Side-chain replacements in a minibinder against Propionivibrio lysozyme

The binder covered a mostly helical surface of a lysozyme from Propionivibrio, where nonpolar and aromatic side chains lay among glutamates, arginines and a lysine. The starting design was a helical minibinder of 64 residues.

Target sequence: MLLARDLEPLEIYLSAVFPDLTQNEFDALASFCFNVGLRAFETSTMFRMLKAGDKTGAANEFGRWIHGGGKELPGLVRRRADERDLFLGR

Starting binder sequence: MISYEEILELAYRLFEVANSKEIKRAVSYLERKAKKSSGSEKEEYLKMAKIFKELLKEKKEEEQ

The predicted pose of the binder on its target:
Amino acid sequence: MLLARDLEPLEIYLSAVFPDLTQNEFDALASFCFNVGLRAFETSTMFRMLKAGDKTGAANEFGRWIHGGGKELPGLVRRRADERDLFLGR
Amino acid sequence: MISYEEILELAYRLFEVANSKEIKRAVSYLERKAKKSSGSEKEEYLKMAKIFKELLKEKKEEEQ
Repeated sequence: MLLARDLEPLEIYLSAVFPDLTQNEFDALASFCFNVGLRAFETSTMFRMLKAGDKTGAANEFGRWIHGGGKELPGLVRRRADERDLFLGR
Repeated sequence: MISYEEILELAYRLFEVANSKEIKRAVSYLERKAKKSSGSEKEEYLKMAKIFKELLKEKKEEEQ
């Protein structure tokens, strides 16, 4: 769970790179980037789709980020589903 | 408040992946936060904005 202070670097970054995010889209991406790190995000298919304006495609990419230590983690599966739902406004 | 190390990491990431227009938006964000802040918090936002303004200058030179 993110605290307001932890979101500030991501707020600066995401508003600079993606100026047209809704609050829900921003919150979902901030949660994602905080968890996986900006370097991983920047090389992702999600990032490329967002840069191209394909938000629907980007939303579908959340579910791919579910592994830790080489195995699928149920906590990440839930977290990514929650982030996707938030991104989509659901 | 955001730490100096976090500011530098953010500057480093933006320089790697953002163009000058995007970096300018980061400067604008920081200036808006400074305007709504006071005391040491305002000073920290202005310090970050100054760092990102230098980054913007470097990026614009690179884009030429």

At the outset, binder helix 1 lay against target Ile12, Tyr13 and Glu42, helix 2 ran past target Ala16, and helix 3 reached target Glu8. All structures and effects here were computed rather than measured, with each outcome resting on how a structure prediction model rated the interface. A script made each replacement in the incumbent, the best binder design up to that point.

Trial 1. For predicted binding to the target, R25I was harmful. Arg25, in binder helix 2, had hydrogen-bonded to the backbone of target Ala16 and rested against Ala16 and Pro19. The mutant could not be placed reliably, but an isoleucine side chain cannot donate that bond, which may explain the decline.

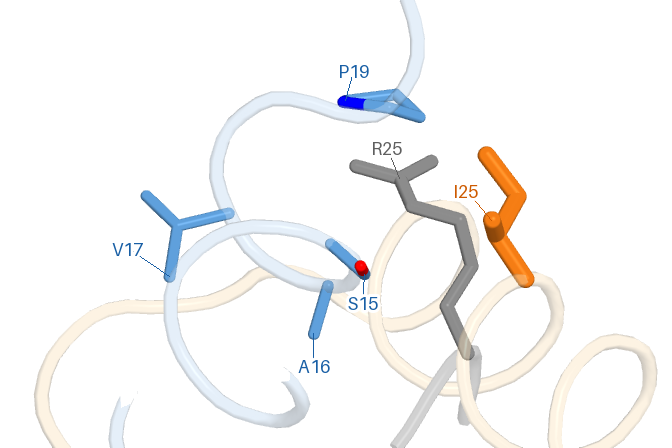
R25I beside target Ala16 and Pro19, with the old side chain in gray, the new one in orange and target residues in blue. Dashes in these pictures mark polar contacts in a single prediction; some don't hold up in repeat predictions, and the text doesn't count them.

Trial 2. Introducing V17M brought a large decline in predicted binding. Binder Val17, in helix 1, had sat against target Tyr13 and Glu42. No trustworthy arrangement emerged with methionine, whose longer side chain perhaps did not fit there.

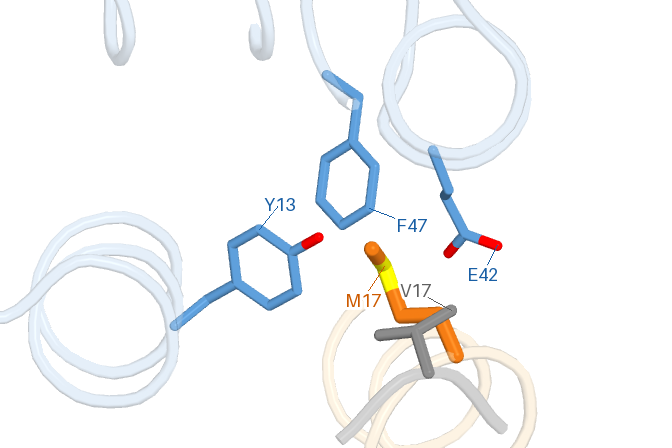
V17M near target Tyr13, Glu42 and Phe47.

Trial 3. The R13H mutant was expected to bind more avidly than the incumbent, and was carried forward. Arg13, in binder helix 1, had formed a salt bridge with target Glu42 but lay close to the like charge of target Arg39. His13 kept the packing against target Tyr13, Leu38 and Arg39, and both touched and hydrogen-bonded to Glu42. A mostly neutral ring plausibly satisfied the glutamate without repelling the arginine. Elsewhere, binder Lys33 gained a salt bridge to target Glu8, and binder Leu30 left target Ile12.

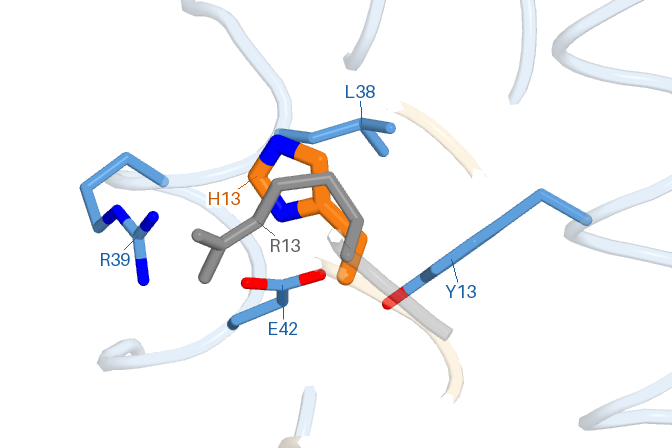
R13H among target Tyr13, Leu38, Arg39 and Glu42.

Trial 4. For modelled binding, E6D was inconsequential, and it was not kept. Glu6, in binder helix 1, had only grazed target Pro9, and aspartate only grazed target Leu2 and Leu3. Neither acid appeared to contribute much.

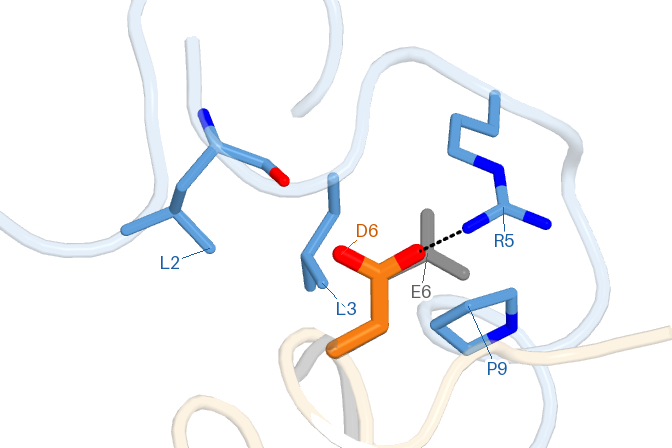
E6D near target Leu2, Leu3, Arg5 and Pro9.

Trial 5. Introducing R25I again, now alongside His13, gave a large drop in computed binding. Ile25 still met target Ala16, but the backbone hydrogen bond and the contact with target Pro19 were gone. Nonpolar contact with Ala16 was apparently a poor substitute.

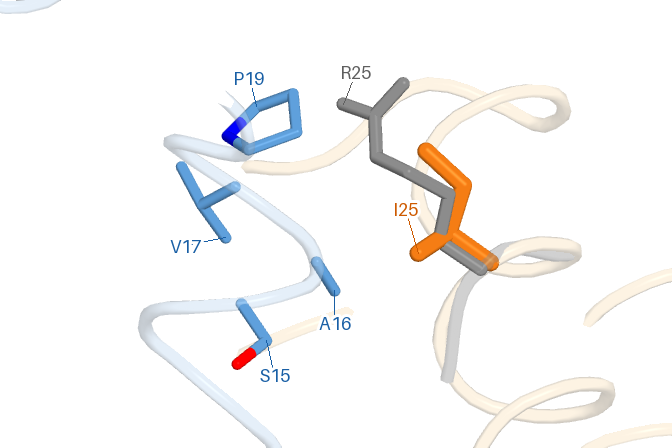
R25I with target Ser15, Ala16, Val17 and Pro19.

Trial 6. The A26L mutant was predicted to bind far less avidly than the incumbent. Ala26, in binder helix 2, had lightly brushed target Ile12 and Ala16. The leucine complex was too uncertain to interpret, though the added bulk may have held the helices apart.

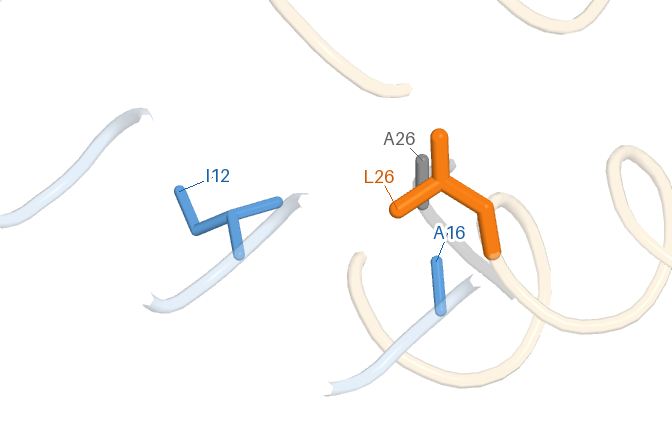
A26L opposite target Ile12 and Ala16.

Trial 7. For predicted binding, V17A was detrimental. Binder Val17 had contacted target Tyr13, Glu42 and Phe47, whereas alanine reached only Glu42. Binder Leu30 regained target Ile12, and binder Lys33 lost its bridge to target Glu8. Together with V17M, this suggested a site sized for valine, with alanine too short to reach the aromatic rings.

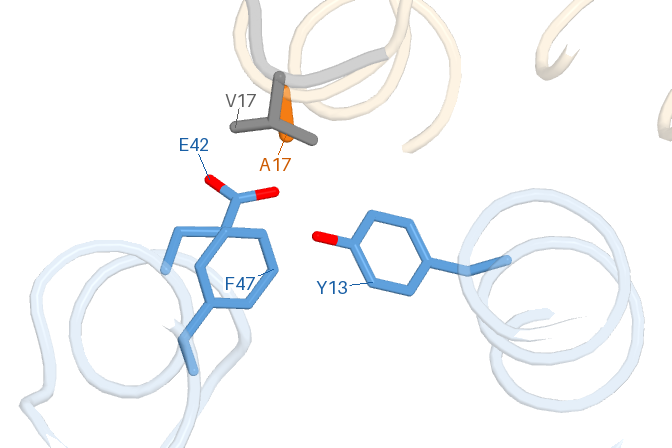
V17A beside target Tyr13, Glu42 and Phe47.

Trial 8. Introducing F52Y weakened modelled binding. At this position in binder helix 3, both rings made only glancing contact with target Ile12. The contacts did not explain the cost of the added hydroxyl.

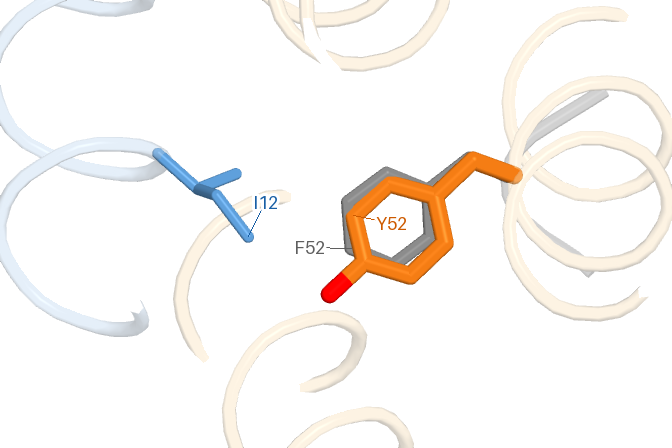
F52Y near target Ile12.

Trial 9. The A26D mutant was expected to bind much less avidly than the incumbent. Binder Ala26 had been just within reach of target Ile12 and Ala16, and aspartate left the binder without a dependable placement. Burying a charge there would probably be costly, and the leucine result suggested that size mattered too.

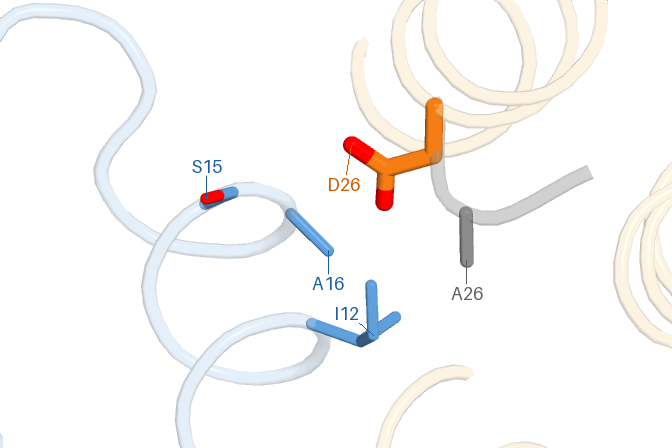
A26D opposite target Ile12, Ser15 and Ala16.

Trial 10. For computed binding, I2M was beneficial, and it joined His13 in the incumbent. In the binder's N-terminal loop, Ile2 had been lying against target Glu8, while methionine settled on target Pro9. The flexible, nonpolar chain may have suited the proline ring. The gain came despite loss of the salt bridge between binder Lys33 and target Glu8.

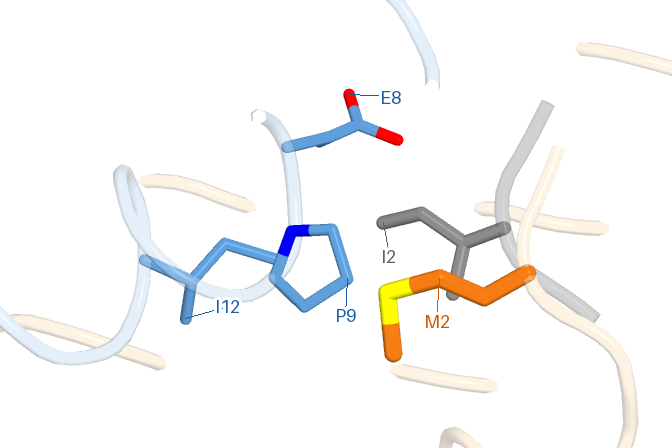
I2M with target Glu8, Pro9 and Ile12.

Trial 11. Introducing the reversion H13R produced a steep decline in predicted binding. Arginine traded histidine's hydrogen bond and packing with target Glu42 for a salt bridge, lost target Leu38, and again put positive charge beside target Arg39. That proximity had also been present in the starting design, which supported repulsion as an explanation.

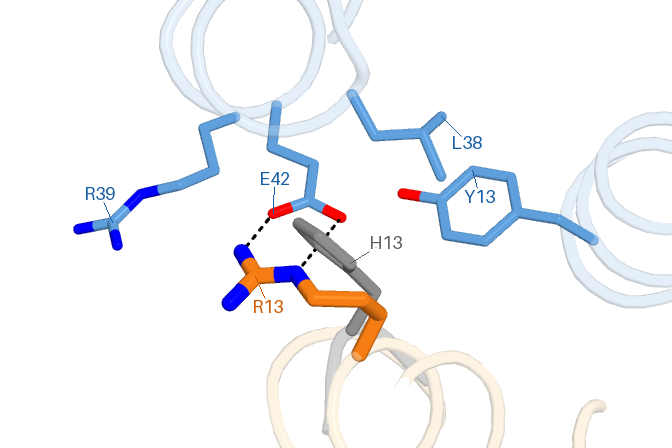
H13R among target Tyr13, Leu38, Arg39 and Glu42.

Trial 12. The L14W mutant was predicted to bind far more weakly than the incumbent. Leu14, in binder helix 1, had leaned on target Tyr13. No convincing docked structure was obtained with tryptophan, so crowding by its large indole ring remained an inference.

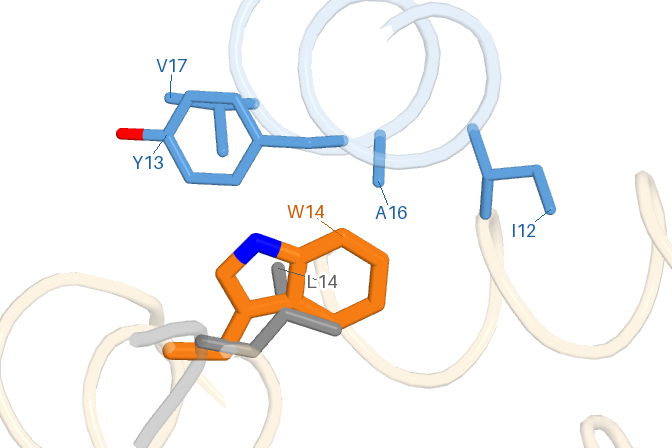
L14W near target Ile12, Tyr13, Ala16 and Val17.

Trial 13. For modelled binding, Y29I was beneficial, and it was retained with Met2 and His13. Tyr29, in binder helix 2, had lain against target Glu11 and Ile12, whereas isoleucine met target Ser15 and Ala16. Binder Lys33 gained salt bridges to target Glu8 and Glu11, binder Met2 reached target Ile12, and binder His13 parted from target Arg39. The smaller side chain may have fitted the target helix more closely while giving the lysine access to the acids.

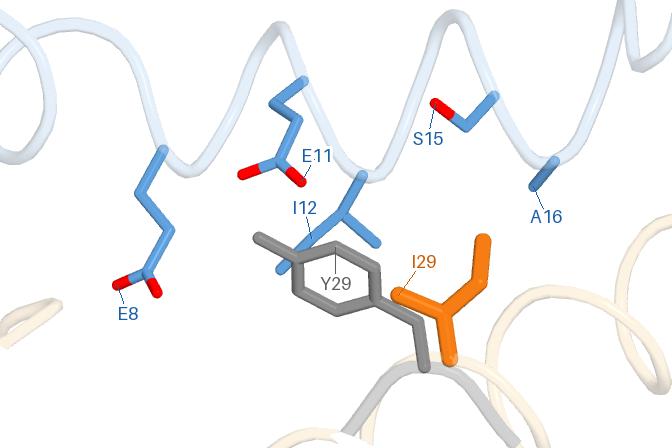
Y29I with target Glu8, Glu11, Ile12, Ser15 and Ala16.

Trial 14. Introducing R25N gave no appreciable shift in predicted binding, so Arg25 stayed. Asparagine preserved the hydrogen bond to the target Ala16 backbone and rested on Ala16 instead of Pro19, while binder Lys33 added packing against target Glu8. Since isoleucine had also touched Ala16 yet fared badly, the hydrogen bond seemed more important than charge or reach.

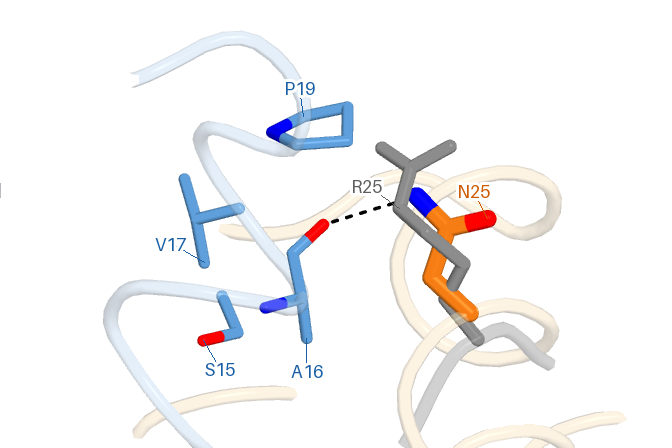
R25N beside target Ala16 and Pro19.

Trial 15. The L10F mutant was expected to bind far less avidly than the incumbent. Binder Leu10, in helix 1, had nestled against target Ile12 and Tyr13. Phenylalanine kept Tyr13 but exchanged Ile12 for Pro9. Binder Met2 also lost target Ile12, binder His13 lost target Tyr13, and binder Lys33 lost its bridge to target Glu8. Such scattered losses suggested that the ring had shifted the binder on the surface.

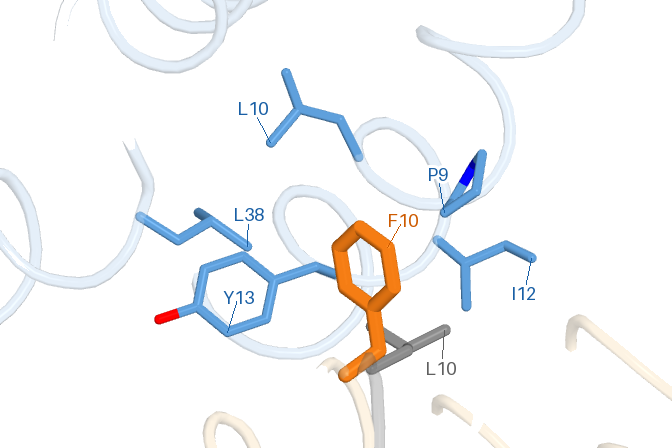
L10F among target Pro9, Ile12, Tyr13 and Leu38.

Trial 16. For computed binding, I29V was harmful. Binder Ile29 had fitted against target Ser15 and Ala16, but valine, one carbon smaller, only skimmed Ile12 and Ser15. Binder Leu30 gained contact with target Ile12 as binder Lys33 lost it. Valine probably lacked the reach to fill the site.

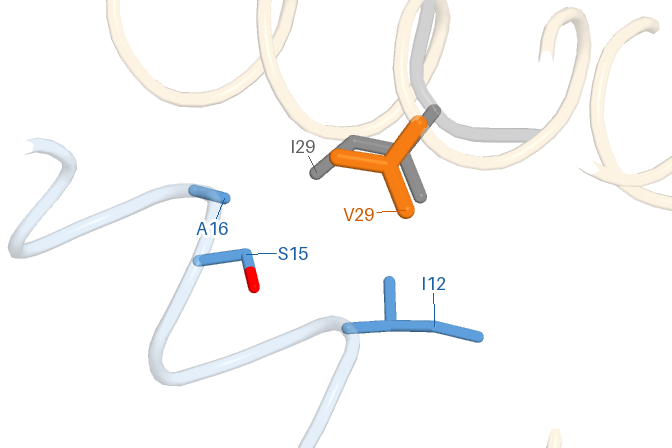
I29V near target Ile12, Ser15 and Ala16.

The best design overall was that of trial 13, carrying I2M, R13H and Y29I. Its predicted binding was far better than that of the starting design, and its interface was modelled with confidence.

Final binder sequence: MMSYEEILELAYHLFEVANSKEIKRAVSILERKAKKSSGSEKEEYLKMAKIFKELLKEKKEEEQ

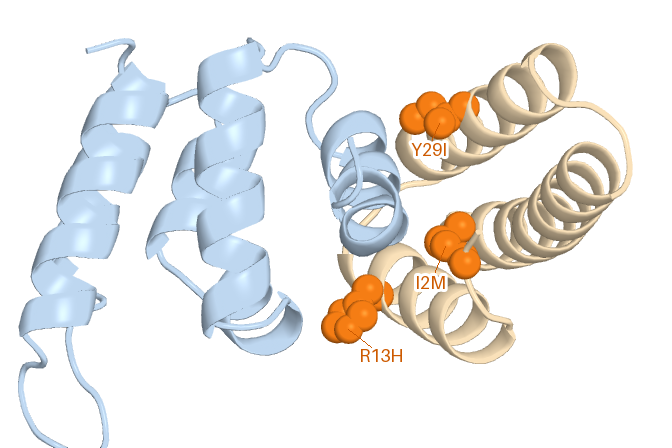
The whole final complex, with the target in pale blue, the binder in pale orange and the side chains from I2M, R13H and Y29I as orange spheres.

The predictions favored moderately sized aliphatic side chains around target Ile12 and Tyr13, supplied by binder Leu10, Leu14 and Val17, with Met2 covering target Pro9 and Ile12. At binder position 13 they preferred histidine, which could hydrogen-bond to target Glu42 without bringing a full positive charge near target Arg39.

Along binder helix 2, they favored a donor at position 25 for the target Ala16 backbone (arginine or asparagine), a small alanine at 26, and isoleucine at 29 against target Ser15 and Ala16. Polar contacts completed the modelled interface, although no replacement tested them: binder Glu22 paired with target Lys51, binder Lys33 with target Glu8 and Glu11, and binder Tyr45 with target Glu8.

The binder choices to avoid, according to the predictions, were aromatic bulk at 10 or 14, arginine at 13, a longer or shorter side chain at 17, a nonpolar one at 25, added size or charge at 26, valine or tyrosine at 29, and tyrosine at 52.